# Nanobody substitutions against Mobiluncus TsaE

The target is the tRNA threonylcarbamoyladenosine biosynthesis protein TsaE from Mobiluncus.

Target sequence: MTDLETTAALPVLATLETKTAAETRLLGQALAPFLKAGDLLILEGELGAGKTTFTQGLGAGLQVQQRVTSPTFIIARTHPVASGSGLVPLVHVDAYRLQAGDDIESLDLDSALEDSIVVVEWGKGKAEGISPHTLMVEIARPETTLPPGSDFADIPEDTPCVLTFRASAGAWDLSGLPAAWEALVRQA

Starting nanobody, numbered sequentially rather than by an antibody scheme: QVQLQESGGGLVQAGGSLRLSCAASGSTGSIFLTGWYRQAPGKQRELLASITFGGITNYADSVKDRFTISRDNAKNTVYLQINSLKPEDTAVYYCNSINFLSRSSLVDYWGQGTQVTVSS

Predicted complex (target, then binder):
Amino acid sequence: MTDLETTAALPVLATLETKTAAETRLLGQALAPFLKAGDLLILEGELGAGKTTFTQGLGAGLQVQQRVTSPTFIIARTHPVASGSGLVPLVHVDAYRLQAGDDIESLDLDSALEDSIVVVEWGKGKAEGISPHTLMVEIARPETTLPPGSDFADIPEDTPCVLTFRASAGAWDLSGLPAAWEALVRQA
Amino acid sequence: QVQLQESGGGLVQAGGSLRLSCAASGSTGSIFLTGWYRQAPGKQRELLASITFGGITNYADSVKDRFTISRDNAKNTVYLQINSLKPEDTAVYYCNSINFLSRSSLVDYWGQGTQVTVSS
């Protein structure tokens, strides 16, 4: 089973190139109208590639009450919305140090998905299958060659990114996402 | 379809204030982004301020200290408070709505405009 699954790529729904951290944040913001409770986003990308910046924009678009910051040492953080608003809260997870199976199951994401959108940074290979409505987001730099001697910790977060959105056929419709993002960028 | 109606324009002396209103009717649930623009004679239409359905605002640098955009969801109305008006603010002010027509496309709707005239 794993060989067939690993050789079959999920369909690409959108590929977008951002030039700055501000553009990446606006892309997260533009995605919010496409989401609902029960949605799971799995973010993958190199350290400092823009995962947290994208999630900050998403939190803003969802109107969460608290600034989104990386939960790296906390592992998971719930970002509530205003009481009685009808808005959907965000659960933000950093799975970098977690293993698939028992570690992920201990977070009880099934319960969170009943009323929240869940974003898992570093979730590839760990969080698949938790929700039938899952969006994979790969965040990469368009120029991955670094100067000799460079460290990933030295890479500025304000670098260009390429974001690739993937999901099972028919599960998502993001064809309007590029236009929504461009509208925000144009007006920023 | 969305229909936009601006109001609140008029003649005002320099240093004065006006509150512009943009009332939306029709399929207002499809609104993604609402903006205020202005166009002076012989000039291009320029964006002044915008507000998303979620309440995130943005302002042109030229007006961010004097103008405030806000929204009343119950009335489907977006406001632009324009303070400390100068003669160079004289223009027709337009409301714009960017809407999802479908998941695959967005469309712009425009109001007819309201005249603001600032005398020196």

Every structure and binding outcome here is a computed prediction, and none was measured in an experiment.

## Gly55Ser and Arg103Pro

Predicted binding was improved, and both substitutions were carried forward. In CDR2, Gly55 had made no lasting contact, whereas serine brushed the target's Gln63, and the nearby binder residue Phe53 gained a backbone hydrogen bond to that glutamine.

In CDR3, Arg103 had rested against the target's Phe34 and Asp173. Proline kept the Asp173 contact and a backbone hydrogen bond to the target's Gly176. Better anchoring of CDR2 or a stiffer CDR3 could explain the gain.

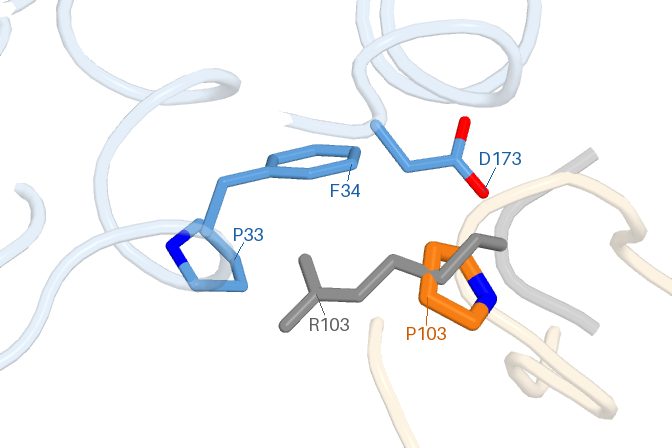
Arg103Pro beside the target's Pro33, Phe34 and Asp173, with the old side chain gray, the new one orange and target residues blue. These views use one predicted model apiece and draw its polar contacts as dashes; only those that persist from model to model count as bonds in the text.

## Phe53Ser and Ile98His

This variant came out far behind in the prediction, with no reliable binding position, and was dropped. Phe53 had lain against the target's Ala32 and Pro33, a nonpolar surface that serine is probably too small and polar to cover. Ile98, in CDR3, had only grazed the target's Ala183 and Gln187.

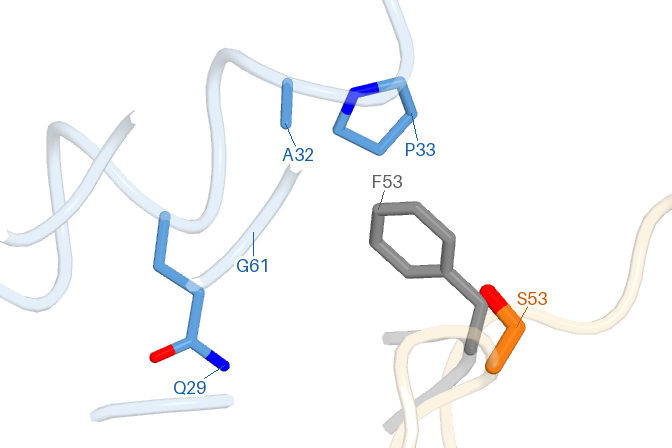
Phe53Ser laid onto the earlier design's pose, near the target's Gln29, Ala32, Pro33 and Gly61.

## Ile98His and Ser105Glu

This pair was expected to make a stronger binder and became part of the best design so far. Histidine settled against the target's Ala183, which isoleucine had hardly reached, while position 105 had no persistent contact before or after. The binder's Phe100 also met the target's Gly176, although its Ser50 lost a hydrogen bond to the target's Gln187.

The flat histidine ring may suit the small alanine side chain, but an indirect contribution from glutamate is possible. The result also points to Phe53Ser as the likelier problem in the previous variant.

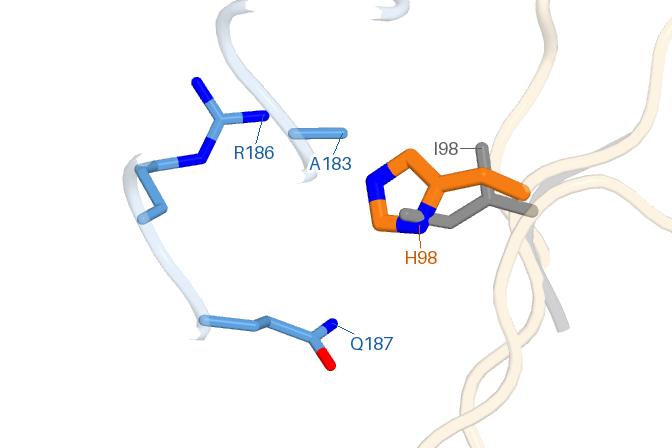
Ile98His with the target's Ala183, Arg186 and Gln187.

## Thr28Val and Ile56Val

Predicted binding was sharply reduced, so neither substitution was kept. The variant could not be placed on the target with confidence. Thr28, in CDR1, had been outside the interface, but Ile56, in CDR2, had fitted against the target's Gln29 and Ala60. Valine is one carbon smaller and may have left that fit loose.

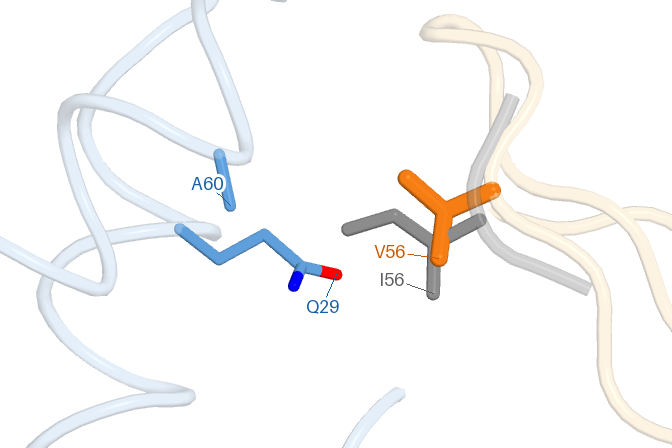
Ile56Val superimposed on the earlier design's pose, beside the target's Gln29 and Ala60.

## Phe32Tyr and Phe53Gln

The variant fell behind in the prediction and was set aside. Phe32, in CDR1, had occupied a nonpolar patch formed by the target's Ala30, Pro33, Ala180 and Leu184. Tyrosine lost Ala30 but added a hydrogen bond to the Ala180 backbone.

Glutamine at binder position 53 gave up the target's Ala32 and Pro33 and only skimmed Gln63. One new hydrogen bond apparently could not repay the lost nonpolar contact.

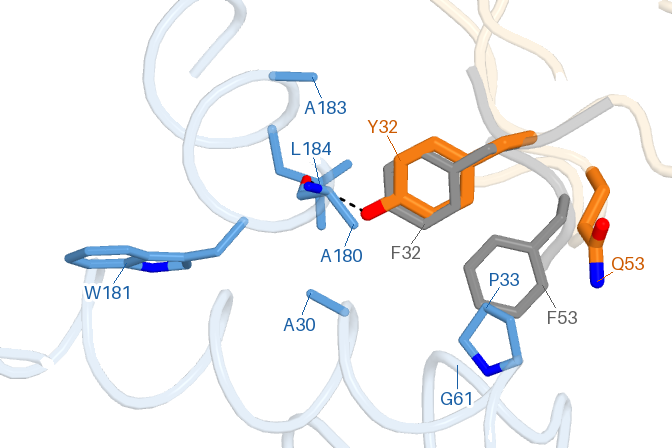
Phe32Tyr and Phe53Gln among the target's Ala30, Pro33, Gly61, Ala180, Trp181, Ala183 and Leu184.

## Gly54Phe and Ser104Lys

A much weaker binder was expected, and the pair was discarded. Gly54 had sat lightly by the target's Ala60, Gly61 and Gln63, while phenylalanine pressed against Gln29, Gly61 and Gln63. Lysine, in CDR3, made firmer contact with the target's Asp173 than serine had.

However, the binder's Phe53, Ile56 and Phe100 lost the target's Pro33, Ala60 and Gly176, respectively. The added bulk may have pushed established contacts apart.

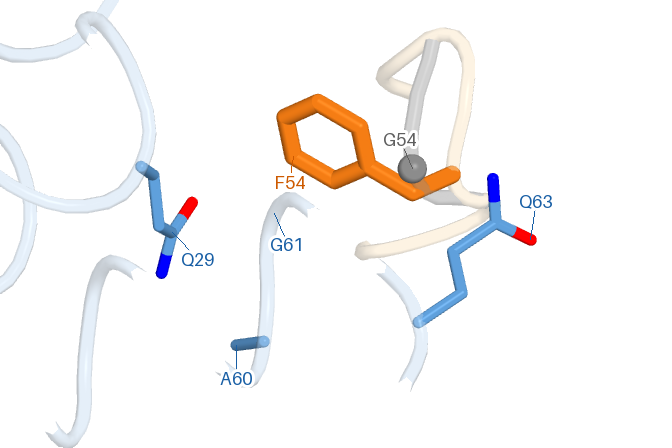
Gly54Phe next to the target's Gln29, Ala60, Gly61 and Gln63.

## Phe32Trp and Ser104Ile

Predicted binding dropped steeply, leaving no dependable model of the complex, and the variant was rejected. Tryptophan may be too large for the space Phe32 filled between the target's Pro33 and Leu184. Isoleucine also put a greasy side chain where Ser104 had skirted the target's polar Asp173 and Ser175.

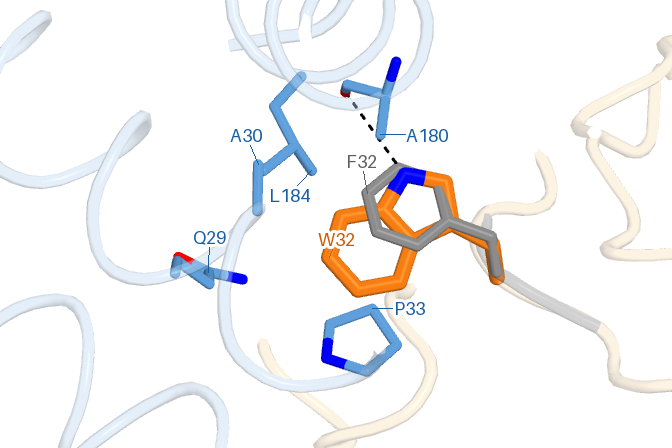
Phe32Trp with the target's Gln29, Ala30, Pro33, Ala180 and Leu184.

## Leu33Ile and Asn96Arg

These substitutions came out behind in the prediction and were not retained. Leu33, in CDR1, had spanned the target's Ala183, Leu184 and Gln187, but isoleucine held only Gln187. The two side chains are the same size, so the position of the branch may matter. In CDR3, arginine lost the faint contact Asn96 had made with the target's Gln187.

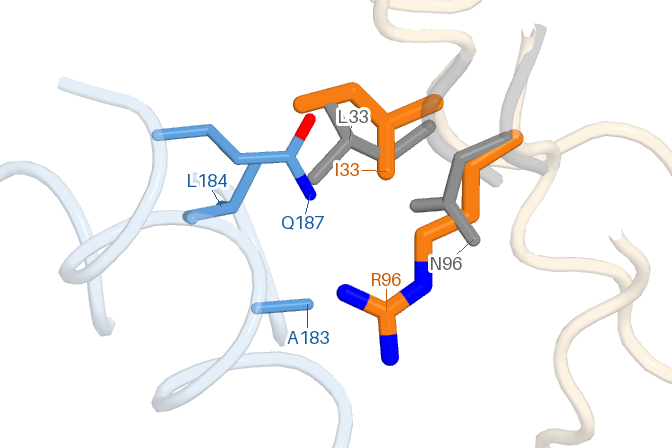
Leu33Ile and Asn96Arg near the target's Ala183, Leu184 and Gln187.

## Phe32Leu and Asn96Met

The variant was expected to be a far weaker binder, with no convincing placement, and was abandoned. Leucine is hydrophobic but lacks the broad face that Phe32 presented to the target's Pro33 and its surroundings, suggesting that greasiness alone is insufficient. Methionine replaced the polar Asn96 beside the target's Gln187 and may share the blame.

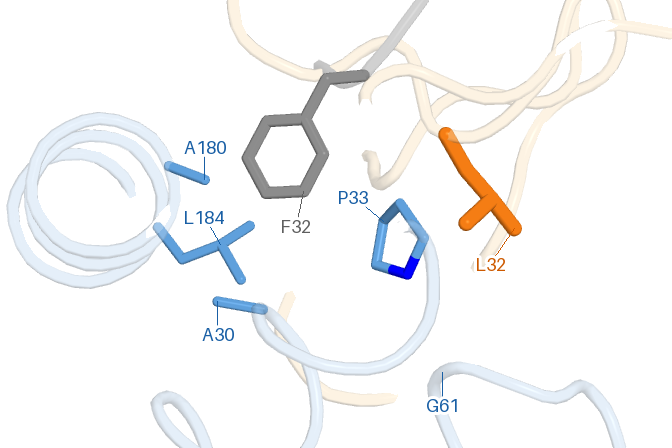
Phe32Leu amid the target's Ala30, Pro33, Gly61, Ala180 and Leu184.

## Gly35Tyr and Ile56Leu

Predicted binding was greatly reduced and the binding position became uncertain, so the best design so far stood. Gly35, in CDR1, had lain just within reach of the target's Gln187, where a tyrosine ring might not fit. Leucine kept the size of Ile56 but changed the shape offered to the target's Gln29 and Ala60.

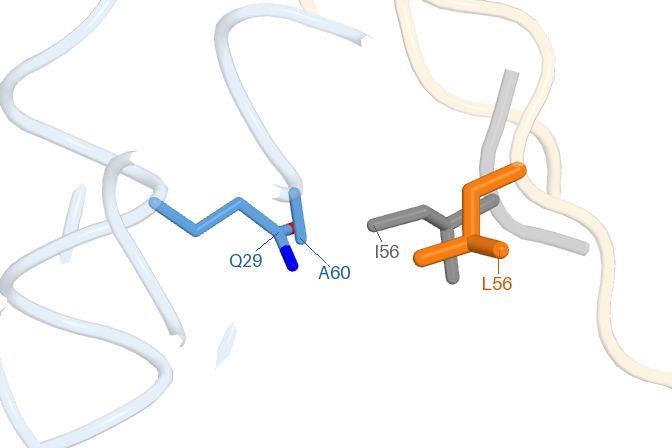
Ile56Leu overlaid on the earlier design's pose, with the target's Gln29 and Ala60.

## Ile56Val and Asn96Leu

This pair finished well behind in the prediction, without a trustworthy complex, and was dropped. Leucine removed the amide of Asn96 near the target's Gln187, and valine again shortened the side chain facing its Gln29 and Ala60. A second large loss with Ile56Val raised suspicion of that substitution, although neither variant tested it alone.

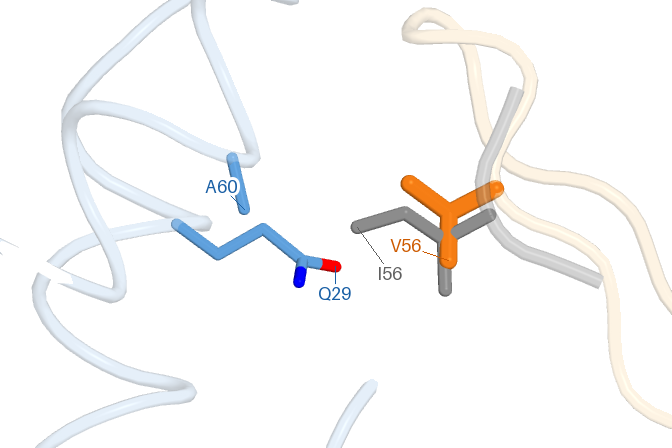
Ile56Val placed on the earlier design's pose, alongside the target's Gln29 and Ala60.

## Leu33Phe and Gly35Ser

The prediction was for a much weaker binder with no well-defined position, and neither change was adopted. Both enlarged CDR1 residues facing the target's Gln187. Leu33 had already fitted against that residue, Ala183 and Leu184, so a rigid ring, with serine close by, may have crowded the helix.

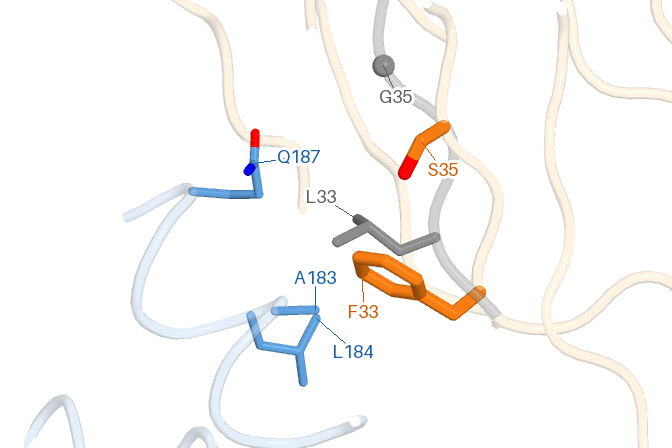
Leu33Phe and Gly35Ser by the target's Ala183, Leu184 and Gln187.

## Thr52Val and Gly54Gln

Predicted binding was reduced, and this CDR2 pair was passed over. Thr52 had lightly met the target's Gln29 and Leu184, while valine leaned more firmly on Leu184 alone. Glutamine grazed the target's Gln63 but lost glycine's light contacts with Ala60 and Gly61. The binder's Ser55 gained a hydrogen bond to Gln63.

These contacts do not readily explain the decline. Losing threonine's hydroxyl or glycine's backbone freedom might have been costly.

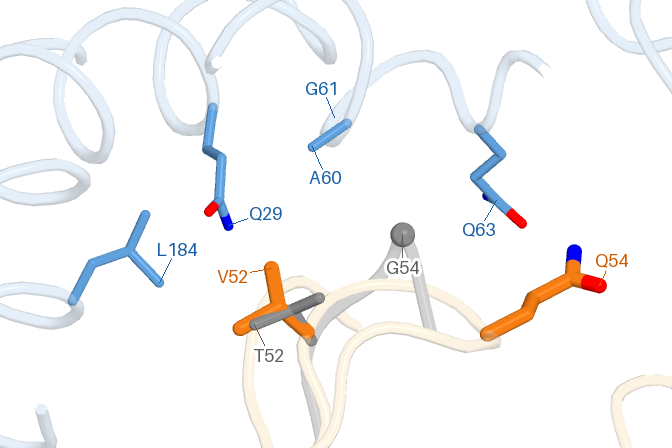
Thr52Val and Gly54Gln with the target's Gln29, Ala60, Gly61, Gln63 and Leu184.

## Leu33Phe and Gly54Leu

The variant trailed badly in the prediction, could not be positioned reliably and was discarded. Phenylalanine again replaced the leucine against the target's Ala183, Leu184 and Gln187, while leucine added bulk near its Ala60, Gly61 and Gln63. Crowding at either site would be consistent with the earlier variants.

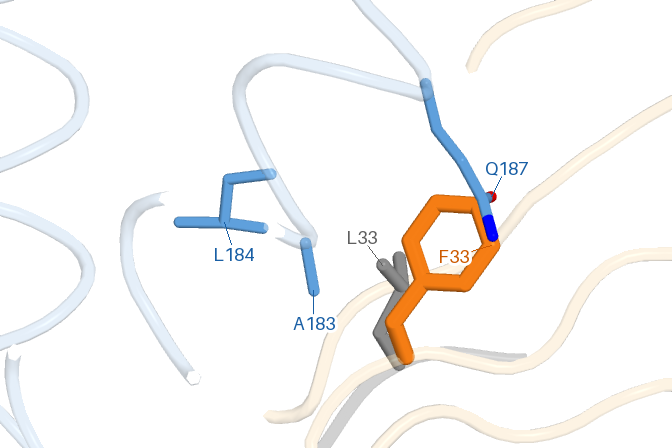
Leu33Phe laid over the earlier design's pose, facing the target's Ala183, Leu184 and Gln187.

## Phe53Ser and Ser55Gly

This variant was expected to be a weaker binder and was not kept. Serine at position 53 lost the ring's contacts with the target's Ala32 and Pro33, along with the backbone hydrogen bond to Gln63. Restoring glycine at position 55 removed another light contact with Gln63. Together, the changes appeared to loosen the hold of CDR2.

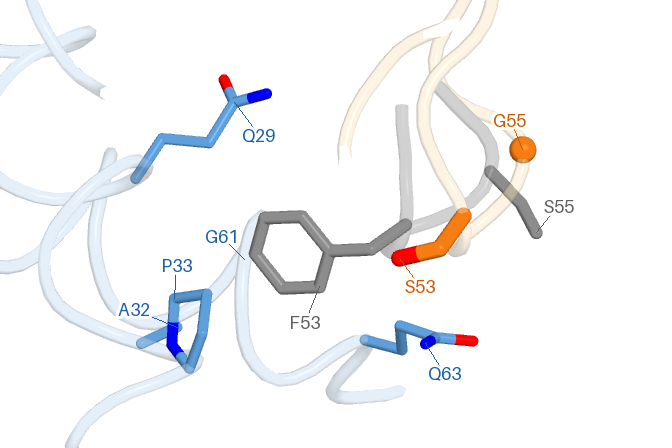
Phe53Ser and Ser55Gly near the target's Gln29, Ala32, Pro33, Gly61 and Gln63.

## Gly35Thr and Pro103Glu

Predicted binding fell a long way, no credible complex emerged, and the pair was rejected. In the best design so far, Pro103 touched the target's Phe34 as well as Asp173. Glutamate would bring a negative charge to a nonpolar ring and an acidic neighbor, a plausible mismatch. Threonine may also have overfilled the space at binder position 35, near the target's Gln187.

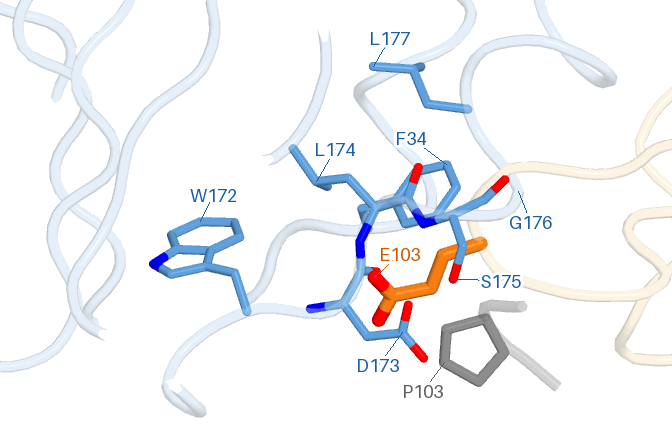
Pro103Glu set onto the earlier design's pose, with the target's Phe34 and its residues Trp172 through Leu177.

## Phe53Lys and Ile56Thr

A far weaker binder was expected, with an unresolved binding position, so these substitutions were left behind. Lysine replaced the ring covering the target's Ala32 and Pro33 with a flexible, charged chain. Threonine offered a smaller, more polar surface to its Gln29 and Ala60. Both probably weakened the nonpolar contacts of CDR2.

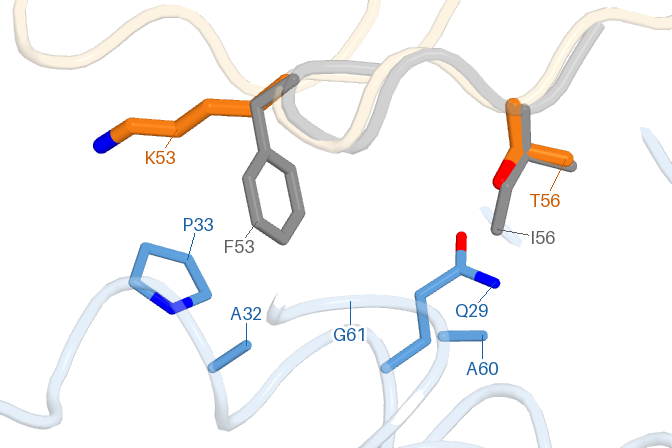
Ile56Thr and Phe53Lys overlaid on the earlier design's pose, near the target's Gln29, Ala32, Pro33, Ala60 and Gly61.

## Asn99Ile and Pro103Leu

The variant came out ahead in the prediction, and both substitutions were kept. Leucine retained proline's contact with the target's Phe34 and the backbone hydrogen bond to Gly176, but let go of Asp173. Position 99 stayed clear of the target, and the binder's Phe100 lost its Gly176 contact.

No new contact explains the gain. Leucine may fit the target's Phe34 better, or isoleucine may help shape CDR3.

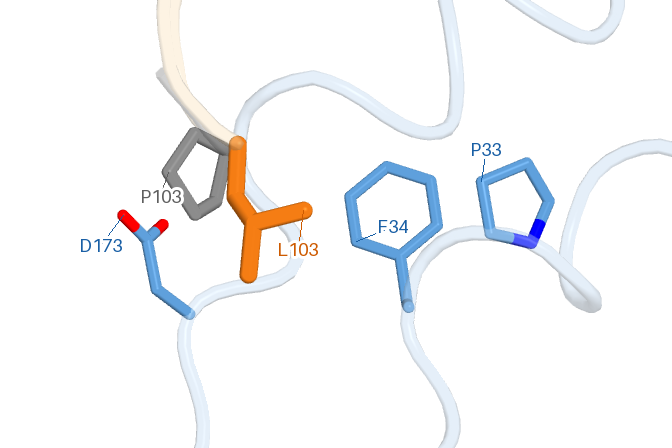
Pro103Leu beside the target's Pro33, Phe34 and Asp173.

## The resulting design

The best design overall carried Gly55Ser, Ile98His, Asn99Ile, Arg103Leu and Ser105Glu. Its predicted binding was greatly improved over the start, and its interface was modelled with confidence.

Final sequence: QVQLQESGGGLVQAGGSLRLSCAASGSTGSIFLTGWYRQAPGKQRELLASITFGSITNYADSVKDRFTISRDNAKNTVYLQINSLKPEDTAVYYCNSHIFLSLSELVDYWGQGTQVTVSS

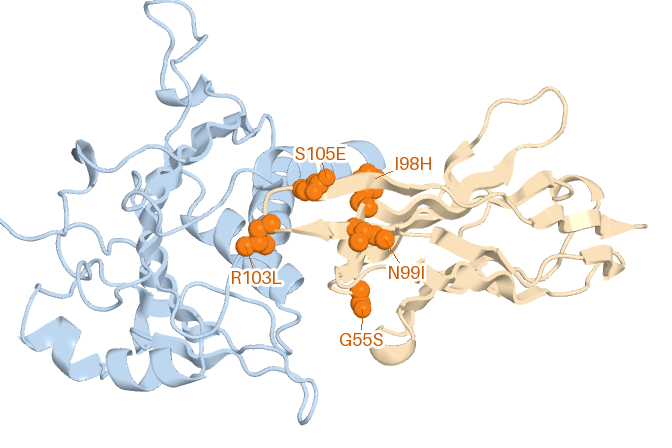
The final complex, with the target pale blue, the binder pale orange and side chains that differ from the start as orange spheres.

## What this target wants from a binder

The predictions favored well-fitted hydrophobic side chains against the target's helices. The binder's Phe32 covered the target's Ala30, Pro33, Ala180 and Leu184, and its Phe53 covered Ala32, Pro33 and Gly61. Binder Leu33 met the target's Ala183, Leu184 and Gln187, while Ile56 met Gln29 and Ala60. Every variant altering one of these four binder positions fell behind, even with similar side chains, although each carried a second substitution.

In CDR3, the favored arrangement put Phe100 against the target's Pro33 and Phe34, Leu103 against Phe34, His98 against Ala183, and Leu106 against Ala179 and Ala180. Framework Leu47 met the target's Gln187. Hydrogen bonds linked binder Thr52 to the target's Gln29, and the backbones of binder residues 53 and 103 to its Gln63 and Gly176, respectively.

The predictions also favored keeping the binder's Gly35, Gly54 and Ser104 small, retaining Asn96, and having serine at position 55. They argued against resizing the ring at 32, putting a polar or charged side chain at 53, reshaping 33 or 56, and placing an acid at 103 near the target's Asp173.